The target was an ArnR1-like winged helix-turn-helix domain-containing protein from a Nitrososphaeraceae archaeon.

Target sequence: MEVPGKHVKIIRHRGPHRENYEIVNDILQFVASKYNCNRAEVTFAASLTYGQQKRYMGFLTHMGLILISSESDYFKGYEISQLGRKYLQVFAEIEDDLRPAG

Starting nanobody, numbered sequentially along the chain: QVQLQESGGGLVQAGGSLRLSCAASGSGFIFLKMGWYRQAPGKEREFVATIDLVGGTNYADSVKGRFTISRDNAKNTVYLQMNSLKPEDTAVYYCAVRAPNRRDIFNPKTYWGQGTQVTVSS

Predicted complex (target, then binder):
Amino acid sequence: MEVPGKHVKIIRHRGPHRENYEIVNDILQFVASKYNCNRAEVTFAASLTYGQQKRYMGFLTHMGLILISSESDYFKGYEISQLGRKYLQVFAEIEDDLRPAG
Amino acid sequence: QVQLQESGGGLVQAGGSLRLSCAASGSGFIFLKMGWYRQAPGKEREFVATIDLVGGTNYADSVKGRFTISRDNAKNTVYLQMNSLKPEDTAVYYCAVRAPNRRDIFNPKTYWGQGTQVTVSS
């Protein structure tokens, strides 16, 4: 299976298959790794499109998984909340529950 | 599918105590918030208490100081300790959980139990 699993398929340069939960995990892991990160840093680290950035950052803020740690006319920084850290822990504990049914 | 199993309801005299339990299960769900609501005959369902994954609680004013919500994250079980019960606490008590599914994160849903009757006699 050349390039189809390595053997026959064309390798895509535009990012891997990511489920919604994988994108959330990528964002939360980055925000947990760097205090007061800004939106551009998150977008780059988690490989987000503009639409994904708006949708996911809005969702995570609304759910209280990330918080605005500082804000001025020229800067908005984010940090992970205690709830966000616990959410990451739960994700790790149930990761294999998301395998496709057989 | 989230499954909720409530227990602990019953008949008790005013001034007494009851402890409600609700065990939640479901593969692929994260139980962000768990709580209790109640509905008395002829009234709308009303909020009683909630607790989140890190132990943050909220209570209705009518139960503050008398009711205590807690959860056991290992068992995905929420508890409501009801002390100093009054006849006006008589209602069907419903367990509720807010649980995003990891595969459908943007549509978190609230799941409801079947309810357990609490009757407080004067």
């Amino acid at each position: 299976m050349e390039v189809p699993g390595k053997h026959v398929k064309i390798i895509r340069h535009r990012g891997p298959h990511r489920e919604n939960y994988e994108i959330v995990n990528d964002i939360l892991q980055f925000v947990a790794s760097k205090y007061n990160c800004n939106r551009a840093e998150v977008t780059f680290a988690a490989s987000l499109t503009y639409g994904q950035q708006k949708r996911y950052m809005g969702f995570l803020t609304h759910m209280g998984l990330i918080l605005i740690s500082s804000e001025s006319d020229y800067f908005k920084g984010y940090e992970i909340s205690q709830l966000g850290r616990k959410y990451l822990q739960v994700f790790a504990e149930i990761e294999d529950d998301l395998r496709p049914a057989g | 599918q989230v499954q909720l199993q409530e227990s602990g309801g019953g008949l008790v005299q005013a001034g007494g105590s009851l402890r409600l339990s609700c065990a939640a299960s479901g593969s692929g769900f994260i139980f962000l918030k768990m709580g209790w609501y109640r509905q008395a005959p002829g009234k709308e369902r009303e909020f009683v208490a909630t607790i989140d994954l890190v132990g943050g609680t909220n209570y209705a004013d009518s139960v503050k100081g008398r009711f205590t919500i807690s959860r056991d994250n290992a068992k995905n079980t929420v508890y409501l300790q009801m002390n100093s019960l009054k006849p006006e606490d008589t209602a069907v008590y419903y367990c509720a959980v807010r649980a995003p599914n990891r595969r459908d994160i943007f549509n978190p849903k609230t799941y409801w139990g079947q309810g357990t009757q609490v009757t407080v006699s004067s």

All structures and binding outcomes came from computational prediction rather than measurement.

## Variant 1: positions 100 and 102

With proline 100 to methionine and arginine 102 to isoleucine, both in the binder's CDR3, predicted binding came out stronger than for the starting design. Arg102 had rested against target Tyr21 and Leu98, whereas Ile102 lay against Tyr87, Val90, Phe91 and Ile94, a hydrophobic helix face suited to a branched, nonpolar side chain. Pro100 had made no consistent contact, and Met100 grazed target Phe59, Met63, Leu65 and Tyr87. The binder also shifted, and its Leu32 lost contact with target Tyr87. Better hydrophobic packing probably contributed, although neither substitution was tested alone. Both were carried forward.

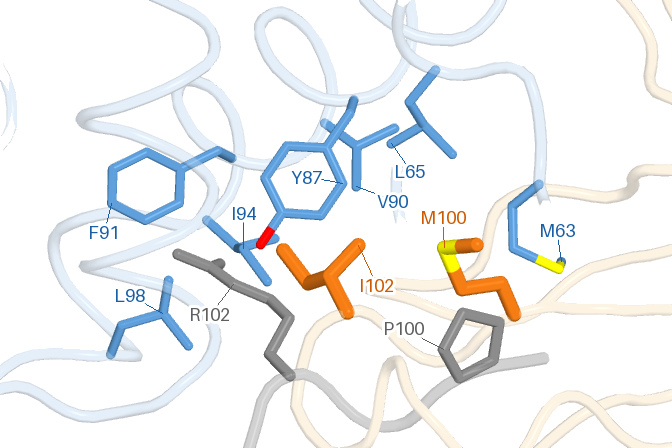
Arginine 102 to isoleucine and proline 100 to methionine, with old side chains in gray, new ones in orange and target residues, including Met63, Tyr87, Val90, Phe91 and Ile94, in blue. Only one of the repeated predictions is pictured each time, with dashes for its possible hydrogen bonds; the description keeps to bonds found in a majority of the models.

## Variant 2: positions 30 and 102

Isoleucine 30 to histidine with isoleucine 102 to proline, set against the best design so far, gave much weaker predicted binding. Ile30 in CDR1 had contacted target Lys86, Tyr87 and Val90, on the same helix that binder Ile102 covered. The variant could not be placed reliably, so its contacts were unknown. Histidine is more polar than isoleucine, and proline restricts the backbone, so either could have disturbed this patch. Neither was kept.

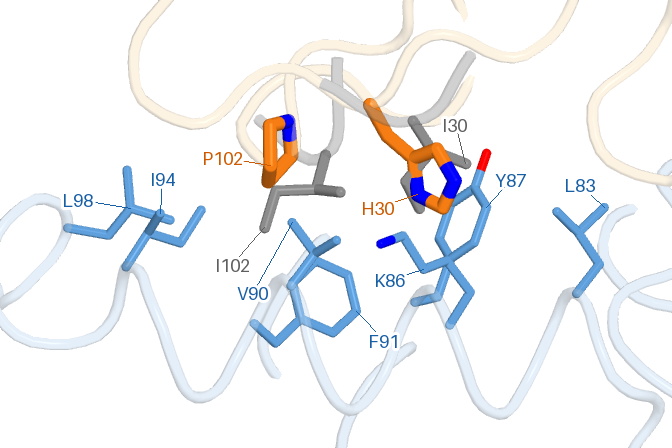
Isoleucine 102 to proline and isoleucine 30 to histidine, with target residues including Lys86, Tyr87, Val90, Phe91 and Ile94.

## Variant 3: positions 28 and 106

This variant combined glycine 28 to asparagine with phenylalanine 106 to leucine. Relative to the best design so far, its predicted affinity was lowered. Gly28 in CDR1 had only brushed target Val90 and Ile94, while Phe106 in CDR3 had sat among target Asn20, Arg55, Tyr56 and Phe59. No dependable binding geometry emerged. Losing an aromatic ring from this partly aromatic site was a plausible cause, but an effect of replacing the glycine could not be excluded. Both substitutions were dropped.

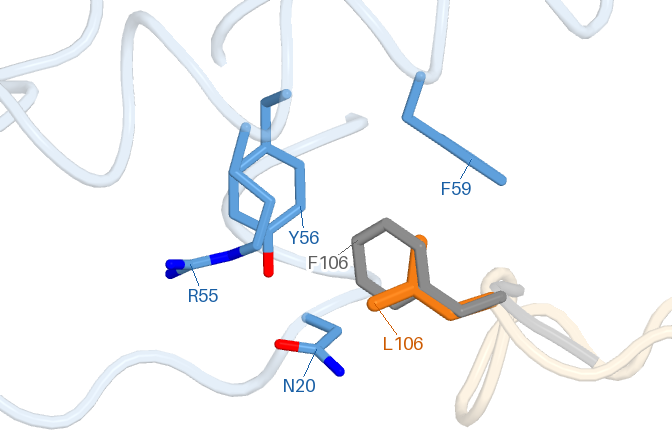
Phenylalanine 106 to leucine, with target Asn20, Arg55, Tyr56 and Phe59.

## Variant 4: position 32

For binding to the target, leucine 32 to proline in CDR1 was predicted to be beneficial. Both side chains contacted target Leu83, and the gains appeared elsewhere. The backbone of binder Asn73 formed a hydrogen bond to target Lys86, and binder Met100 settled against target Met63. Proline may have held CDR1 in a shape that seated the binder better while preserving a nonpolar contact. The substitution was retained.

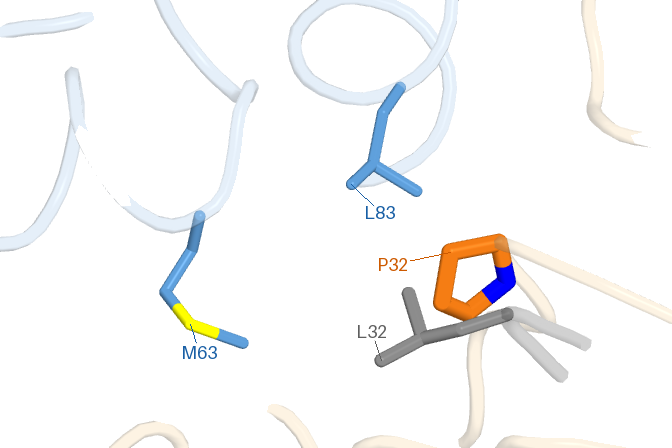
Leucine 32 to proline, with target Met63 and Leu83.

## Variant 5: positions 100 and 102

Judged against the best design so far, the variant with methionine 100 to phenylalanine and isoleucine 102 to proline had a much looser predicted hold on the target. Binder Met100 had contacted target Met63, and Ile102 had covered target Tyr87, Val90, Phe91 and Ile94. The new complex was too uncertain for contacts to be assigned. Both variants containing Pro102 fared very poorly, suggesting that proline was a poor replacement there, although a rigid ring at position 100 may also have fitted badly. The pair was discarded.

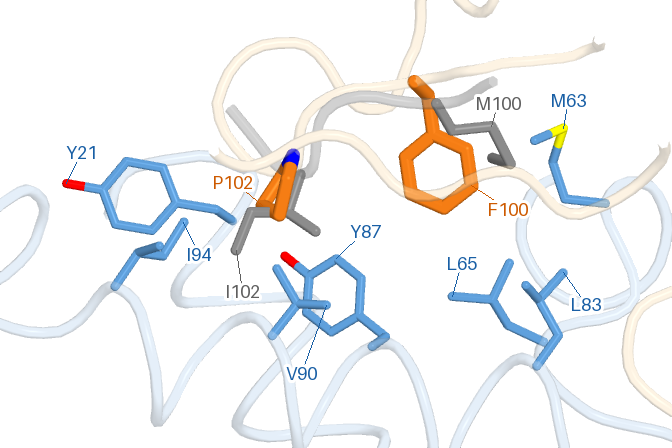
Isoleucine 102 to proline and methionine 100 to phenylalanine, with target residues including Met63, Leu65, Tyr87, Val90 and Ile94.

## Variant 6: positions 31 and 56

The calculations indicated that phenylalanine 31 to tryptophan, together with glycine 56 to serine, favored complex formation. Neither position 31 in CDR1 nor position 56 in CDR2 contacted the target consistently, before or after. The only gain was a contact between binder Leu53 and target Gln82. An indirect effect on loop shape was possible, but the contacts did not clearly explain the result. Both substitutions were carried forward.

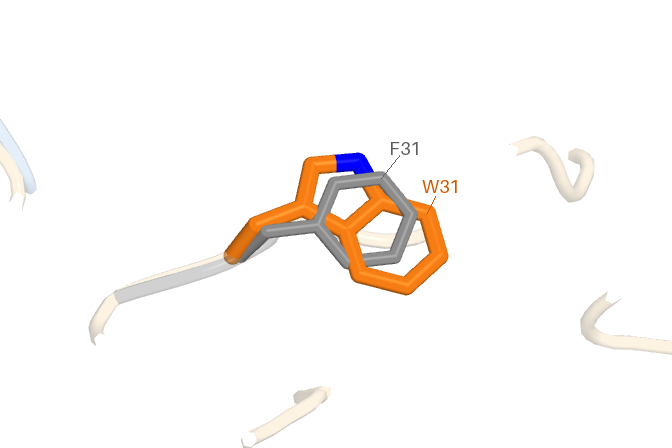
Phenylalanine 31 to tryptophan, with no target residue near enough to be drawn.

## Variant 7: positions 30 and 53

With isoleucine 30 to lysine and leucine 53 to histidine, computed binding came out much weaker than for the best design so far. Binder Ile30 had nestled against target Leu83, Lys86, Tyr87 and Val90, and Leu53 in CDR2 against target Gln82 and Leu83. The variant had no reliable placement. Lysine would have brought a positive charge into a largely nonpolar site beside target Lys86, a likely penalty, though the histidine's share remained unknown. Neither substitution was adopted.

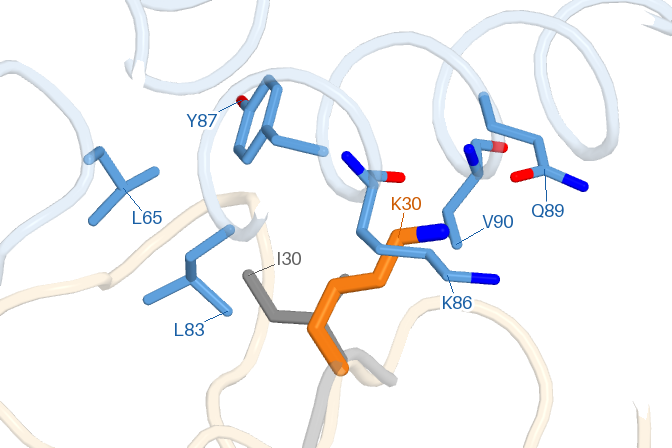
Isoleucine 30 to lysine, with the variant superimposed on the earlier design's pose and target residues including Leu83, Lys86, Tyr87 and Val90.

## Variant 8: position 105

Isoleucine 105 to histidine, compared with the best design so far, gave much weaker predicted binding. Ile105 in CDR3 had lain against target Phe59 and Tyr87, bridging aromatic residues from separate stretches of the chain. With histidine, the binder's position became uncertain. This single substitution suggested that the site favored an aliphatic side chain over a polar ring, whose nitrogens are costly to bury without hydrogen-bond partners. Ile105 was retained.

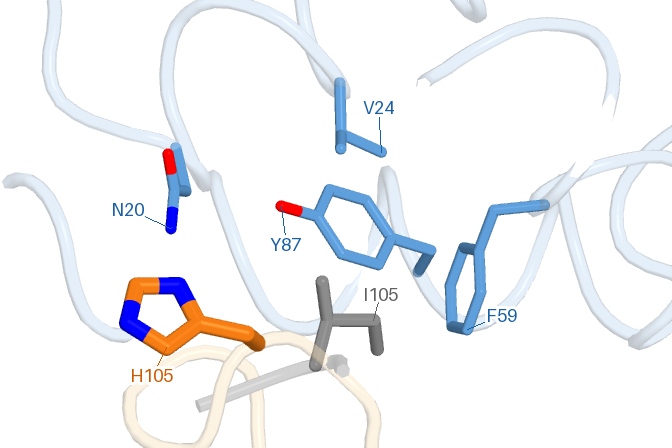
Isoleucine 105 to histidine, with the variant superimposed on the earlier design's pose beside target Asn20, Val24, Phe59 and Tyr87.

## Variant 9: position 29

The substitution here was phenylalanine 29 to tyrosine. Relative to the best design so far, predicted affinity was neither appreciably raised nor lowered. Either ring at this CDR1 position made only glancing contact with target Val90, so the added hydroxyl probably had little to engage or disrupt. The substitution was not carried forward.

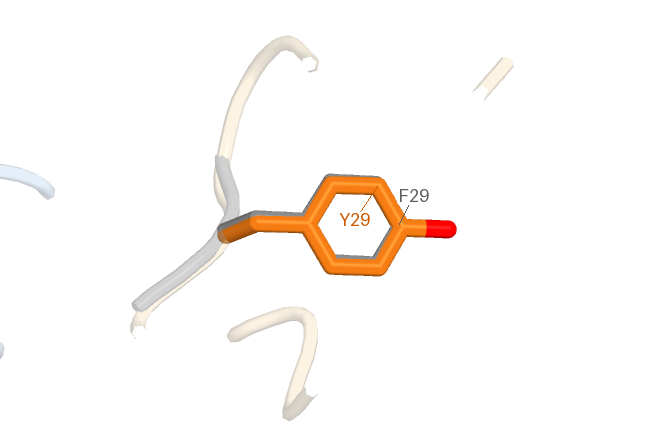
Phenylalanine 29 to tyrosine, with no target residue close enough to be shown.

## Variant 10: position 30

For binding to the target, isoleucine 30 to glutamate was predicted to be strongly detrimental. Binder Ile30 had contacted target Leu83, Lys86, Tyr87 and Val90, and no trustworthy arrangement was found for the variant. Although glutamate could in principle pair with target Lys86, the cost of burying a carboxylate among nonpolar groups probably outweighed any attraction. The substitution was rejected.

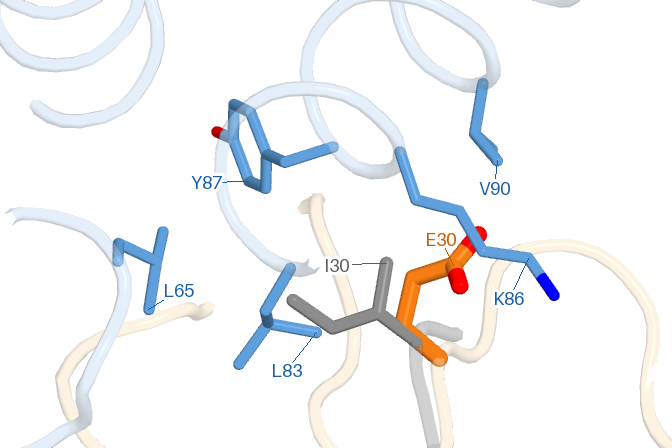
Isoleucine 30 to glutamate, with target Leu65, Leu83, Lys86, Tyr87 and Val90.

## Variant 11: positions 28 and 30

Judged against the best design so far, the variant with glycine 28 to isoleucine and isoleucine 30 to leucine had a much looser modelled hold. Binder Leu30 kept the same target partners, Leu83, Lys86, Tyr87 and Val90. Ile28 pressed against target Ile94, where glycine had only skimmed Val90 and Ile94. These contacts did not explain the large loss. CDR1 may have depended on glycine's backbone freedom, on isoleucine's particular branching, or on both. Neither substitution was kept.

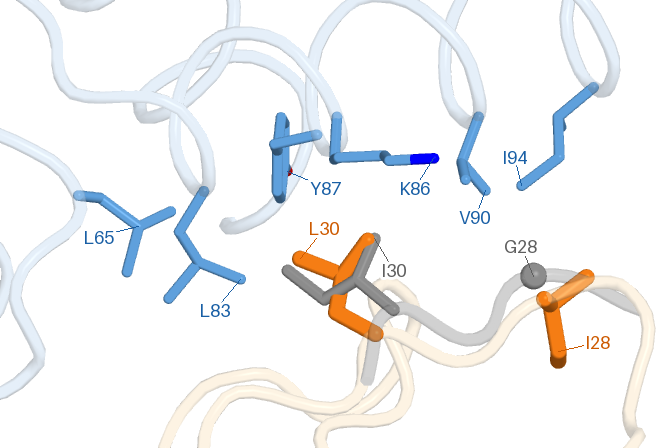
Isoleucine 30 to leucine and glycine 28 to isoleucine, with target residues including Leu83, Lys86, Tyr87, Val90 and Ile94.

## Variant 12: positions 53 and 54

The calculations indicated that leucine 53 to alanine with valine 54 to aspartate, both in CDR2, favored complex formation. Ala53 kept the contact with target Leu83 but lost that with Gln82, and Asp54 met Gln82 more lightly than valine had. Elsewhere, binder Pro32, Met100 and Ile105 gained contacts with target Met63, Leu65 and Val24, respectively, while Ile105 left target Phe59. Less bulk in CDR2 may have let the other loops settle, though the two substitutions were not separated. Both were carried forward.

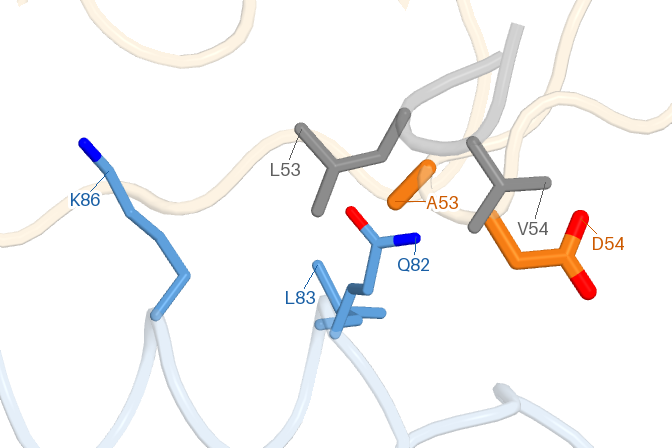
Leucine 53 to alanine and valine 54 to aspartate, with target Gln82, Leu83 and Lys86.

## Variant 13: position 30

With isoleucine 30 to threonine, predicted binding came out much weaker than for the best design so far. Binder Ile30 had reached target Leu65, Leu83, Lys86, Tyr87 and Val90, but Thr30 retained only Lys86 and Val90. Binder Ile105 also lost contact with target Tyr87. Threonine branches like isoleucine but is smaller and polar, so branching alone appeared insufficient without the nonpolar bulk to fill the site. Ile30 stayed in place.

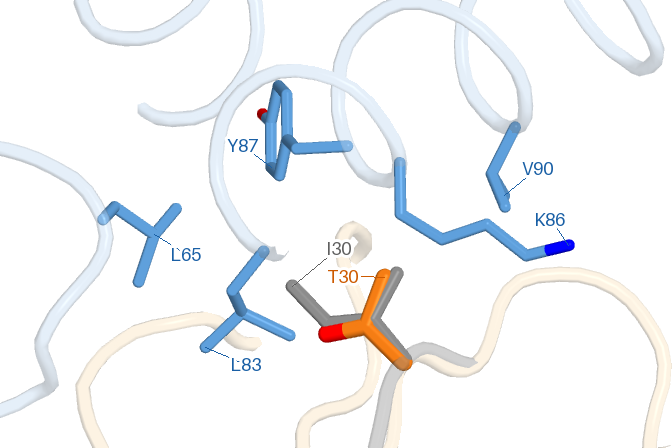
Isoleucine 30 to threonine, with target Leu65, Leu83, Lys86, Tyr87 and Val90.

## Variant 14: position 33

Lysine 33 to glycine, set against the best design so far, gave roughly equivalent predicted binding. Neither residue at this CDR1 position made a persistent contact with the target, which probably explained why removing a long, charged side chain mattered little. The substitution was not adopted.

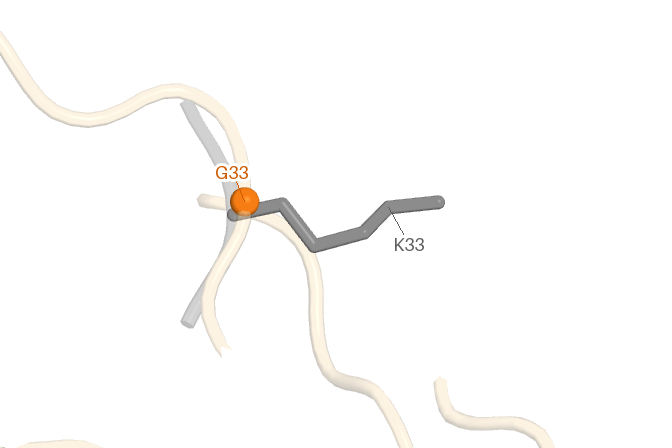
Lysine 33 to glycine, with no target residue near enough to appear.

## Variant 15: positions 28 and 53

This variant paired glycine 28 to glutamate with alanine 53 to proline. Relative to the best design so far, its computed affinity was lowered. Binder Glu28 leaned on target Ile94, which glycine had only brushed, and Pro53 contacted target Leu83 as alanine had. The contacts offered no clear cause, although both substitutions reduced backbone freedom and might have strained their loops. Both were discarded.

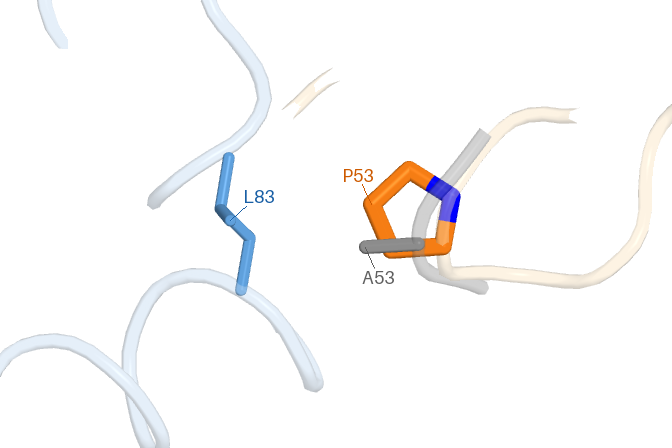
Alanine 53 to proline, with target Leu83.

## Variant 16: positions 53 and 103

For binding to the target, alanine 53 to glycine with arginine 103 to tyrosine was predicted to be detrimental. Lacking alanine's methyl group, binder Gly53 lost target Leu83 and merely grazed Gln82. In CDR3, Tyr103 contacted target Tyr21 and Ile94, whereas Arg103 had rested on Leu98. Binder Ile102 gained a backbone hydrogen bond to target Tyr87 but lost Ile94, and binder Ile105 regained target Phe59. The lost nonpolar packing may have outweighed these gains, but neither substitution could be singled out. Neither was retained.

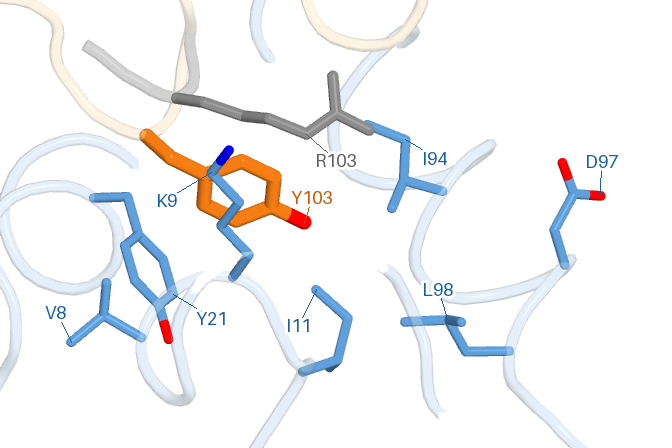
Arginine 103 to tyrosine, with target residues including Tyr21, Ile94, Asp97 and Leu98.

## Final design and target preferences

Variant 12 was the best design overall, with a confidently modelled interface and much stronger predicted binding than the starting nanobody. It carried Trp31, Pro32, Ala53, Asp54, Ser56, Met100 and Ile102 in place of the original residues.

Final sequence: QVQLQESGGGLVQAGGSLRLSCAASGSGFIWPKMGWYRQAPGKEREFVATIDADGSTNYADSVKGRFTISRDNAKNTVYLQMNSLKPEDTAVYYCAVRAMNIRDIFNPKTYWGQGTQVTVSS

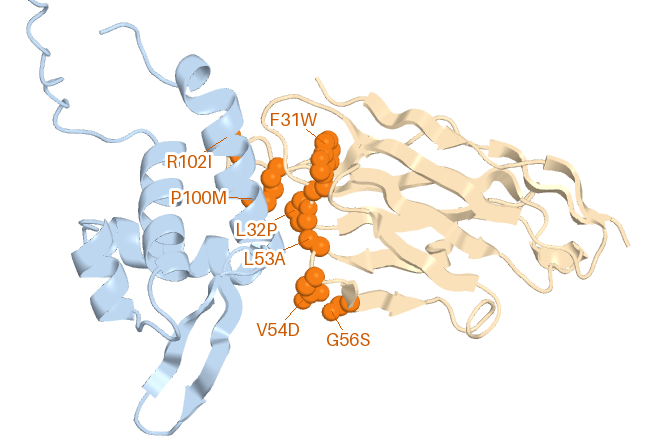
The whole final complex, with the target in pale blue, the binder in pale orange and side chains that differ from the start as orange spheres.

The predictions favored nonpolar coverage of the target helix face running from Leu83 to Ile94. Binder Ile30 occupied the site formed by target Leu65, Leu83, Lys86, Tyr87 and Val90. Binder Ile102 covered target Tyr87, Val90, Phe91 and Ile94, and Ile105 bridged target Val24 and Tyr87. Single substitutions supported isoleucine at positions 30 and 105, whereas the evidence at position 102 came from pairs. Paired evidence also pointed to an aromatic ring at binder position 106, against target Asn20, Arg55, Tyr56 and Phe59.

Around this core, the predictions favored proline at binder position 32, beside target Met63 and Leu83. Less certainly, they favored a small alanine at position 53 and a flexible methionine at position 100, the latter against target Phe59, Met63 and Leu65. Binder Arg103 contacted target Leu98, and binder Pro108, which was never varied, contacted target Phe59 and Met63.

The predictions most clearly disfavored polar or charged replacements at binder position 30 and histidine at position 105. Variants that placed proline at position 102 or replaced Gly28 also fared worse, though always with a second substitution. Overall, the calculations favored well-fitted hydrophobic side chains at the center of the interface, with small residues at binder positions 28 and 53 along its edge.